# Designing a nanobody against a CGNR zinc finger protein

The target is a zinc finger CGNR domain-containing protein from Streptosporangiales, possibly a single domain of it: MSSSAELIRDFVNTYDVESDTDELASPADLALWLRERDLIGPRDRATDDDLHTAHVLRAALRAALRREGGDFPTLLLQVSTRTDGAPELVPSRSGVPGGLARIAAATIGAGWDRLKVCAEGTCQWAFIDSSKNRSRSWCSMRLCGNRTKTRAYRARKRGSRRLQVSNTDTV

The starting nanobody, numbered sequentially along its chain: QVQLVESGGGLVQPGGRLRLSCAASGFTFRIKFMQWYRQSPGTERELVAAILISSGRTDYGDSVKGRFTISRDNAKTTVYLEMNSLKPEDTATYYCSAMIYGDEYWGRGTQVTVSS

In silico complex, binder last:
């Protein structure tokens, strides 16, 4: 079973911003994705409303990781007692609504603070920053970091009315 | 179960050429990008080339620009590295990597030796 951060990363990455392609294109796609991760039962099916909720949740998570705040859908969780006696959050509803609630609950788990989206605005791929100081900003420096720096440099040159250049990089 | 298998390495004379392949297999995952790295004994691993799988956008290390070309065959889940005008300093173990969802996977590497 993937960690809480890995589950969110993988869910957000079902949509590729750069290519505008979506793994969750139909209710059947959503159900398969959730079932493969043991988030729903083998006979659970998704509705069009479930797919919409999944898309809203995914967008909210991506926005939250960009520190832009997200408009989260309502997803219901309740406190239950684990077999070892400790409390846990579990879905209030079964099926796909419950599976989506489990994804939302993962935000409270370990690793949220290392989960980021790529700083290149045309990319936004989610990744887990395992770097020592949590300083990684791009999913790939070569593919995305250089692109961001080059675009910021060119924008600054085009819009420059100032007599001096800032000593900070445009990253 | 994800496997990246490099092939195509070998011994070649200076000025020669080689084509490396990296085939990805295992569970079906969405691959964001694939890369080639290389490493000579006593040195740090160096990025050679990278390709975004969805768009085909590429980037190269400075020492190989104009001589090496990375390409993809999405139907076979395979990337290639065409290496031309090879020099002795290109001698290294070449490693393929792939970003799948958010995890980076590595192959075992293939040896390229450029020698008279």
């Amino acid at each position: 079973m993937s960690s809480s951060a890995e589950l969110i990363r993988d869910f957000v990455n079902t949509y590729d911003v750069e290519s505008d392609t979506d793994e969750l294109a139909s209710p059947a796609d959503l159900a398969l994705w959730l079932r493969e991760r043991d988030l729903i039962g083998p006979r659970d099916r998704a509705t069009d409303d479930d797919l919409h909720t999944a898309h809203v949740l995914r967008a909210a998570l991506r926005a939250a990781l960009r520190r832009e705040g997200g408009d989260f859908p309502t997803l219901l969780l309740q406190v239950s007692t684990r077999t070892d006696g400790a409390p846990e959050l579990v879905p209030s509803r079964s099926g796909v609504p419950g599976g989506l609630a489990r994804i939302a609950a993962a935000t409270i788990g370990a690793g949220w603070d290392r989960l980021k989206v790529c700083a290149e605005g045309t990319c936004q791929w989610a990744f887990i920053d395992s770097s020592k100081n949590r300083s990684r900003s791009w999913c790939s420096m070569r593919l995305c970091g250089n692109r961001t720096k080059t675009r910021a440099y060119r924008a600054r040159k085009r819009g420059s009315r100032r007599l001096q250049v800032s000593n900070t990089d445009t990253v | 179960q994800v496997q990246l298998v490099e092939s195509g390495g070998g011994l070649v004379q200076p000025g020669g050429r080689l084509r490396l392949s990296c085939a990805a297999s295992g569970f079906t995952f969405r691959i964001k990008f694939m890369q080639w790295y290389r490493q000579s004994p006593g040195t740090e691993r160096e990025l050679v080339a990278a390709i975004l799988i969805s768009s085909g956008r590429t980037d190269y290390g400075d020492s190989v620009k104009g001589r090496f070309t990375i390409s993809r065959d999405n139907a076979k889940t395979t990337v290639y590295l065409e290496m031309n005008s090879l020099k002795p300093e290109d001698t290294a173990t070449y490693y393929c990597s792939a970003m799948i969802y958010g995890d980076e996977y590595w192959g075992r590497g293939t040896q390229v030796t450029v020698s008279s």

Every structure and binding outcome here is computed rather than measured.

## Step 1

Problem: If Asp59→Trp were made in the binder's CDR2, would you expect stronger or weaker binding?

Solution: Stronger, by prediction. The starting design has no reliable pose, whereas Trp59 settles against target Leu143, probably giving the binder a hydrophobic anchor. This variant becomes the reference, the best design so far, on which the next step builds.

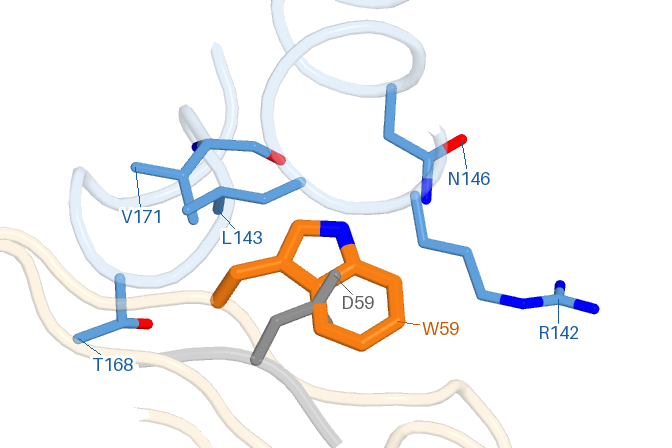
Asp59→Trp near target Arg142, Leu143 and Asn146, with the old side chain gray, the new one orange and target residues blue. These views use one predicted model apiece and draw its polar contacts as dashes; some don't hold up in repeat predictions, and the text doesn't count them.

## Step 2

Problem: Is the variant with Arg57→Lys in CDR2 and Gly102→Arg in CDR3 a stronger binder?

Solution: No, it is predicted to be much weaker. In the reference, Arg57 lies near the like-charged target Arg151 and Arg154, while Gly102 grazes target Arg9, Asn13, Trp125 and Ala126. The variant cannot be placed reliably. Arg102 might crowd that patch and repel Arg9, but the mutations' effects cannot be separated.

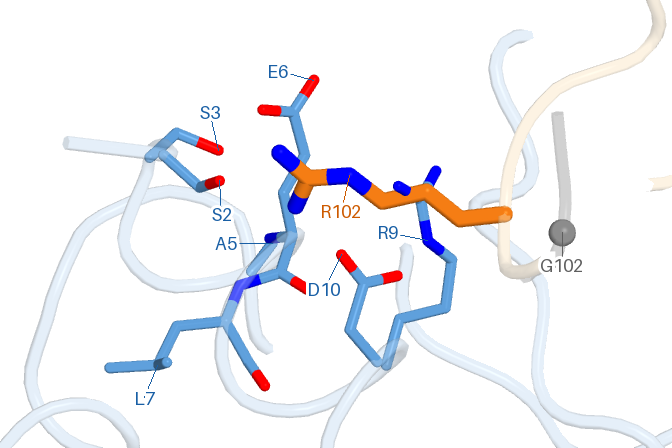
Gly102→Arg laid onto the earlier pose, near target Glu6, Arg9 and Asp10.

## Step 3

Problem: Suppose Ser54→Arg and Thr58→Leu were introduced into CDR2. What would happen to binding?

Solution: It is predicted to improve. Ser54 hydrogen-bonds to target Ser19, while the longer Arg54 rests against target Thr21. Neither residue at position 58 touches the target consistently. Elsewhere, binder Arg30 gains a salt bridge to target Glu23, and binder Gln35 meets target Leu143. Credit belongs to the pair, and both enter the reference.

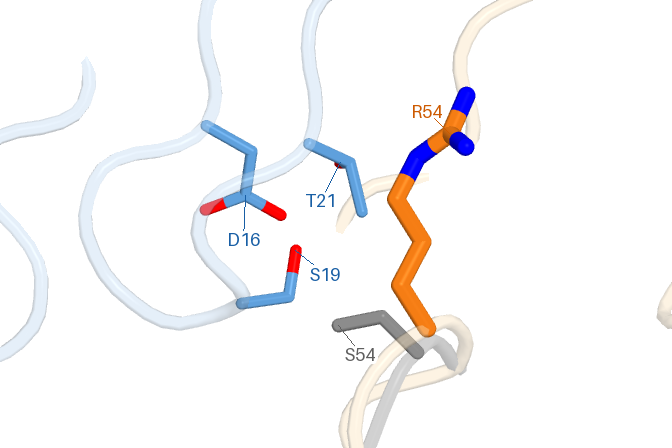
Ser54→Arg beside target Asp16, Ser19 and Thr21.

## Step 4

Problem: If Arg54→Gly in CDR2 and Tyr101→His in CDR3 were made together, would you expect a stronger or weaker binder?

Solution: Much weaker, in the model, with no dependable pose. Glycine removes the side chain that meets target Thr21. Histidine replaces a tyrosine that lies against target Asp10 and Asn13 and hydrogen-bonds to target Glu23, Trp33 and Arg37. Either loss could matter.

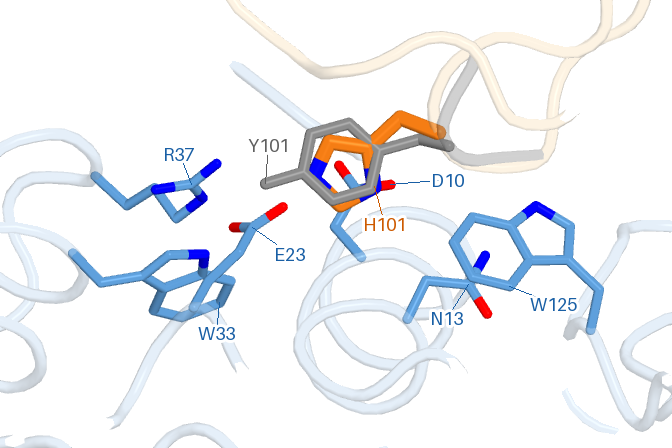
Tyr101→His among target Asp10, Asn13, Glu23, Trp33 and Arg37.

## Step 5

Problem: Is the Leu52→Ser variant, altered in CDR2, a stronger binder?

Solution: Yes, it is predicted to be much stronger. Leu52 presses against target Glu18, whereas serine hydrogen-bonds to it, likely a better match for a carboxylate. The binder shifts, adding hydrogen bonds from its Ser55 to Glu18 and from its Arg54 to target Ser19. Binder Lys65 also leaves the like-charged target Arg154, though contacts with target Ser140 and Asn146 are lost. Ser52 joins the reference.

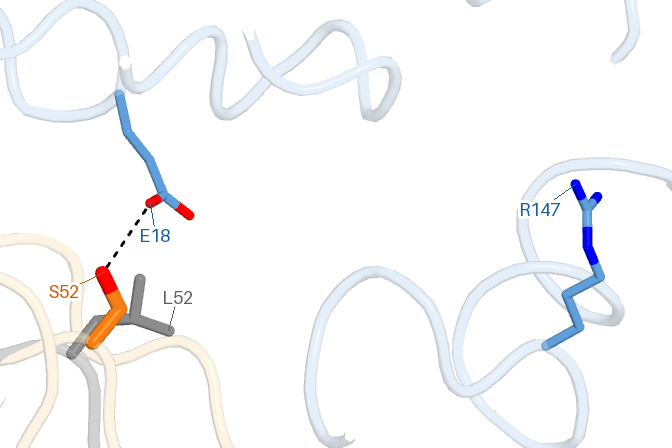
Leu52→Ser with target Glu18 and Arg147.

## Step 6

Problem: Suppose Gly102→Ser were introduced into CDR3. What would happen to binding?

Solution: It is expected to weaken sharply. Gly102 only brushes target Arg9 and Trp125. Serine hydrogen-bonds to Arg9 and touches target Phe127, but the pose moves: binder Leu47 leaves target Leu143, and binder Tyr101 loses its backbone hydrogen bond to target Asn13. Even a small side chain seems to disturb the fit.

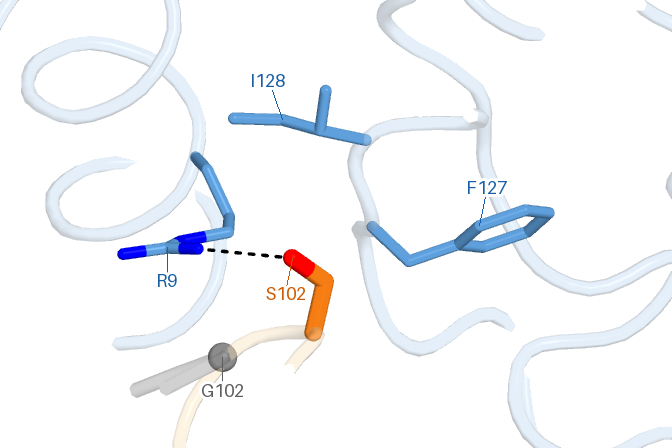
Gly102→Ser near target Arg9, Phe127 and Ile128.

## Step 7

Problem: If Tyr101→Ser were made in CDR3, would you expect stronger or weaker binding?

Solution: Weaker, by prediction. Serine touches target Arg9 and hydrogen-bonds to target Asn13, but is presumably too short for tyrosine's bonds to target Glu23 and Trp33. As the binder shifts, its Arg54 loses hydrogen bonds to target Ser19 and Thr21.

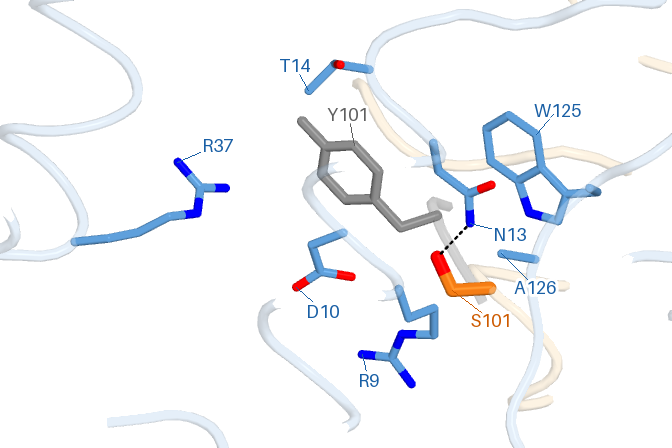
Tyr101→Ser near target Arg9, Asp10, Asn13 and Trp125.

## Step 8

Problem: Is the Gln35→Lys variant, altered in CDR1, a stronger binder?

Solution: No, its modelled binding is far weaker. Gln35 sits against target Leu143, which lysine hardly reaches. In the altered pose, binder Tyr37 no longer rests on target Arg142, and binder Trp59 loses its hydrogen bond to the Leu143 backbone. A positive charge may be unwelcome beside this leucine and arginine.

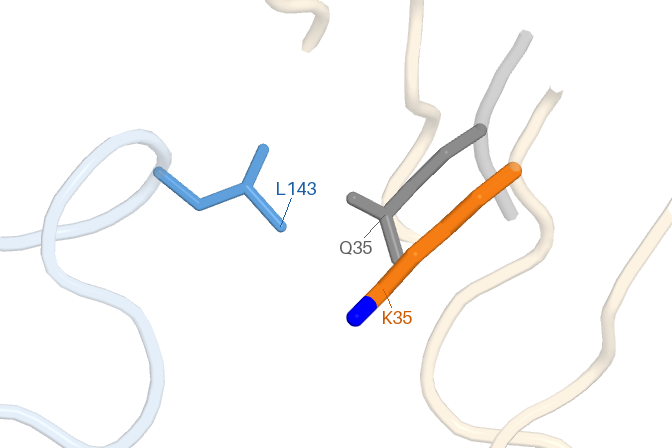
Gln35→Lys beside target Leu143.

## Step 9

Problem: Suppose Gly102→Tyr were introduced into CDR3. What would happen to binding?

Solution: It is predicted to fall steeply, and no trustworthy pose emerges. Glycine's light contact with target Arg9 and Trp125 evidently does not signal a pocket to fill. Together with the serine result, this suggests the loop needs glycine's small size or backbone flexibility.

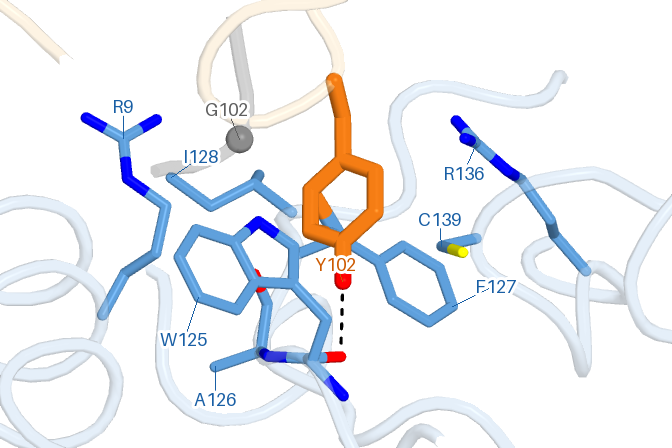
Gly102→Tyr near target Arg9, Trp125, Ala126 and Phe127.

## Step 10

Problem: If Arg30→Gly in CDR1 and Arg54→Ser in CDR2 were made, would you expect a stronger or weaker binder?

Solution: The prediction is much weaker, with the placement uncertain. In the reference, Arg30 forms a salt bridge with target Glu23. Arg54 forms one with target Asp16 and hydrogen-bonds to target Ser19 and Thr21. Stripping positive charge from opposite this acidic stretch plausibly explains the drop, though each mutation's share is unknown.

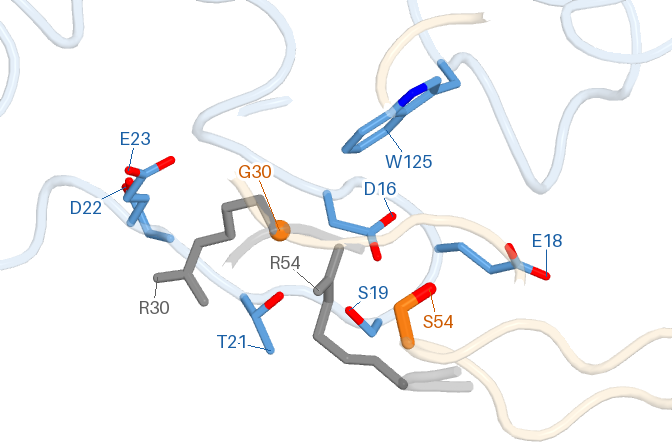
Arg54→Ser and Arg30→Gly laid onto the earlier pose, near target Asp16, Ser19, Thr21 and Glu23.

## Step 11

Problem: Is the Tyr101→Phe variant, altered in CDR3, a stronger binder?

Solution: No, it is computed to be far weaker. The ring still lies against target Asp10 and Asn13, but without the hydroxyl, the hydrogen bonds to target Glu23 and Trp33 vanish. The pose changes, bringing binder Arg57 near the like-charged target Arg147. An aromatic ring alone appears insufficient.

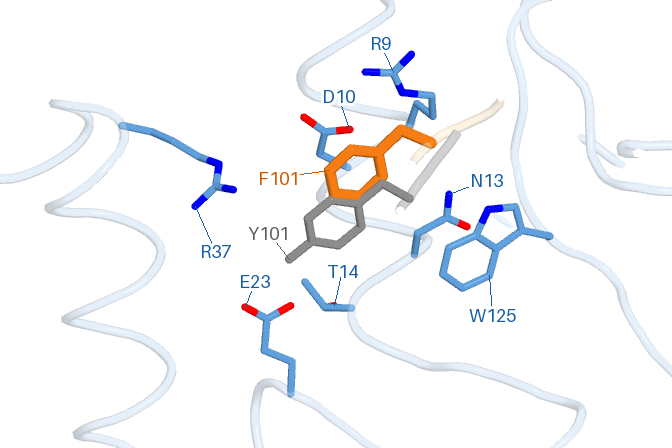
Tyr101→Phe among target Arg9, Asp10, Asn13 and Glu23.

## Step 12

Problem: Suppose Arg30→Pro in CDR1 and Asp103→Thr in CDR3 were introduced. What would happen to binding?

Solution: It is expected to weaken greatly, and the model finds no convincing pose. The mutations remove Arg30's salt bridge to target Glu23 and Asp103's to target Arg9. Relieving Asp103's like-charge proximity to target Glu6 apparently does not compensate. Proline may also distort CDR1, so the cause stays open.

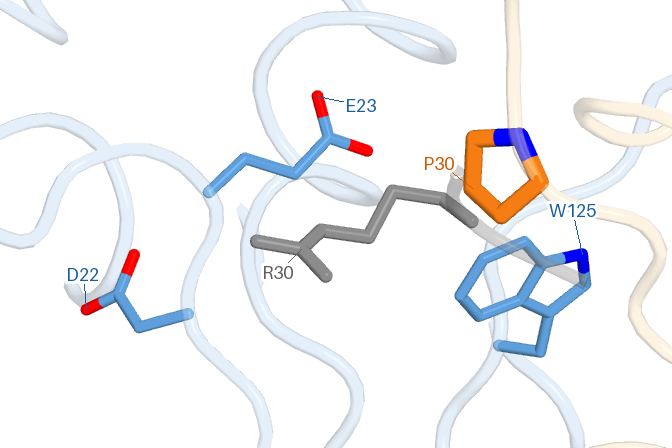
Arg30→Pro near target Asp22, Glu23 and Trp125.

## Step 13

Problem: If Ser55→Tyr were made in CDR2, would you expect stronger or weaker binding?

Solution: Much weaker, by prediction. Ser55 nestles against target Glu18 and hydrogen-bonds to it, whereas the variant has no reliable placement. Tyrosine also carries a hydroxyl, but probably holds it too far out, on too bulky a ring.

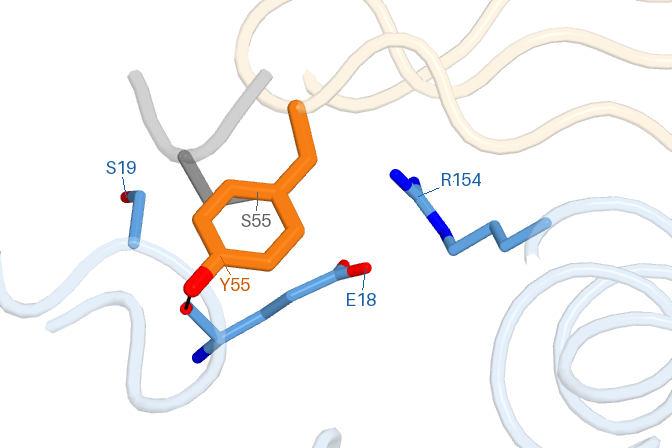
Ser55→Tyr near target Glu18, Ser19 and Arg154.

## Step 14

Problem: Is the Ser52→Thr variant, altered in CDR2, a stronger binder?

Solution: No, it is predicted to be weaker. Threonine touches target Leu143 instead of hydrogen-bonding to target Glu18. The binder shifts, parting its Gln35 from Leu143 and its Tyr37 from target Arg142. Like leucine, threonine may be too bulky for the arrangement serine allows.

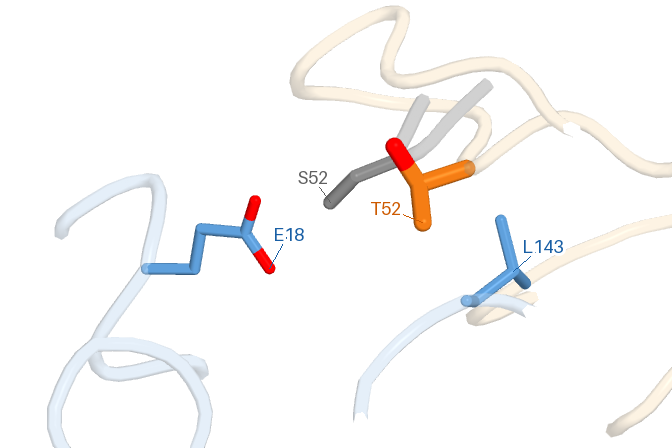
Ser52→Thr with target Glu18 and Leu143.

## Step 15

Problem: Suppose Arg30→Lys were introduced into CDR1. What would happen to binding?

Solution: It is expected to weaken. Lysine still touches target Glu23 but loses the salt bridge, and a hydrogen bond gained between binder Tyr101 and target Arg37 does not make up for it. Arginine's reach and broad charged tip seem to matter beyond charge alone.

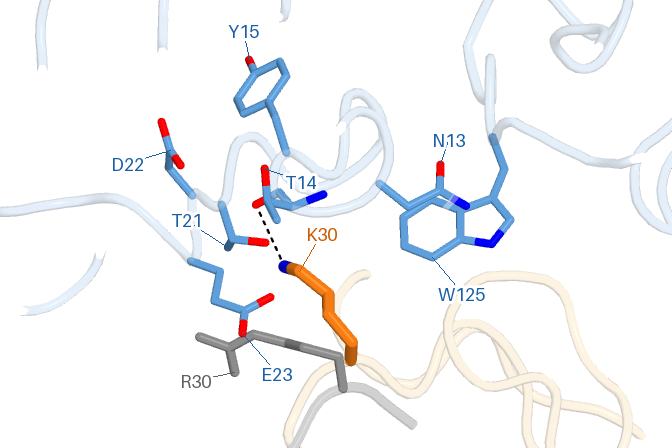
Arg30→Lys near target Thr21, Asp22, Glu23 and Trp125.

## Step 16

Problem: If Tyr101→His were made alone in CDR3, would you expect stronger or weaker binding?

Solution: Much weaker, in the model. Histidine hydrogen-bonds to target Asp10 and Asn13 but misses target Glu23 and Trp33, probably for lack of reach. The shifted pose also separates binder Arg30 from Glu23 and binder Leu47 from target Leu143.

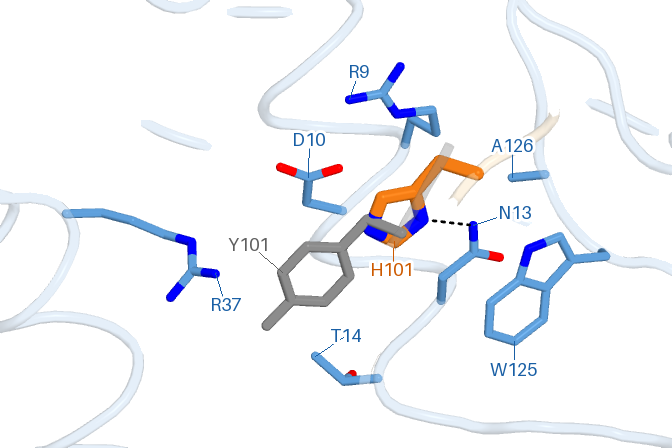
Tyr101→His near target Arg9, Asp10, Asn13 and Trp125.

## Step 17

Problem: Is the Tyr101→Met variant, altered in CDR3, a stronger binder?

Solution: No, predicted binding is weaker. Methionine keeps the contact with target Asp10 but none of tyrosine's hydrogen bonds. Every replacement tried here misses target Glu23 and Trp33, though the contacts do not explain why methionine and serine cost less than phenylalanine and histidine.

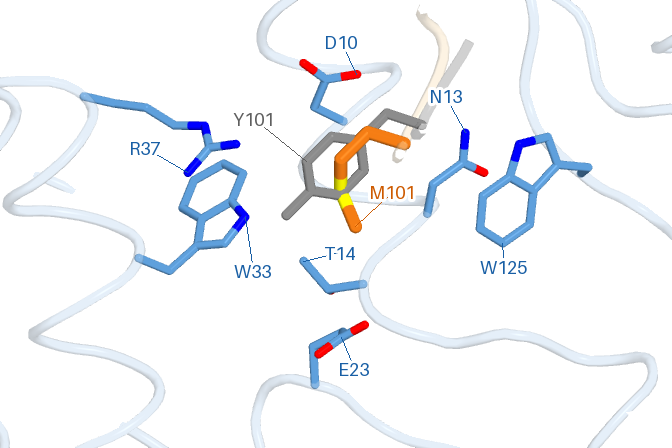
Tyr101→Met among target Asp10, Asn13, Glu23 and Trp33.

## What this target wants

The best design is the reference from step 5, carrying Leu52→Ser, Ser54→Arg, Thr58→Leu and Asp59→Trp: QVQLVESGGGLVQPGGRLRLSCAASGFTFRIKFMQWYRQSPGTERELVAAISIRSGRLWYGDSVKGRFTISRDNAKTTVYLEMNSLKPEDTATYYCSAMIYGDEYWGRGTQVTVSS

It is predicted to bind far better than the starting design, with a confidently modelled interface.

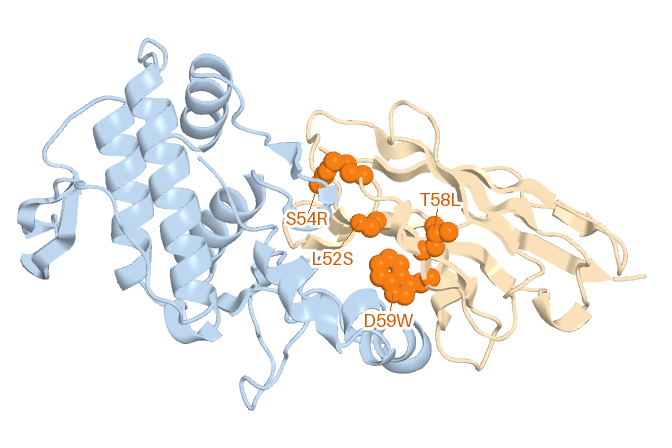
The final complex, with the target pale blue, the binder pale orange and side chains that differ from the start as orange spheres.

The predictions favor uncharged, largely hydrophobic cover for target Leu143, supplied by binder Trp59, Phe33, Gln35, Leu47 and Ala50, with framework Tyr37 engaging neighboring target Arg142.

Along the target's acidic stretch, they favor positive partners: binder Arg30 for Glu23, Arg54 for Asp16, Arg57 for Glu18, and Lys32 for both Asp16 and Glu18. Binder positions 52 and 55 do best with serines, small enough to hydrogen-bond closely to target Glu18.

In CDR3, they favor Tyr101, whose hydroxyl reaches target Glu23 and Trp33, followed by Gly102, with Asp103 pairing with target Arg9.

They disfavor a side chain at binder position 102, extra bulk at 52 or 55, lysine at 30 or 35, and every tested substitute for Tyr101.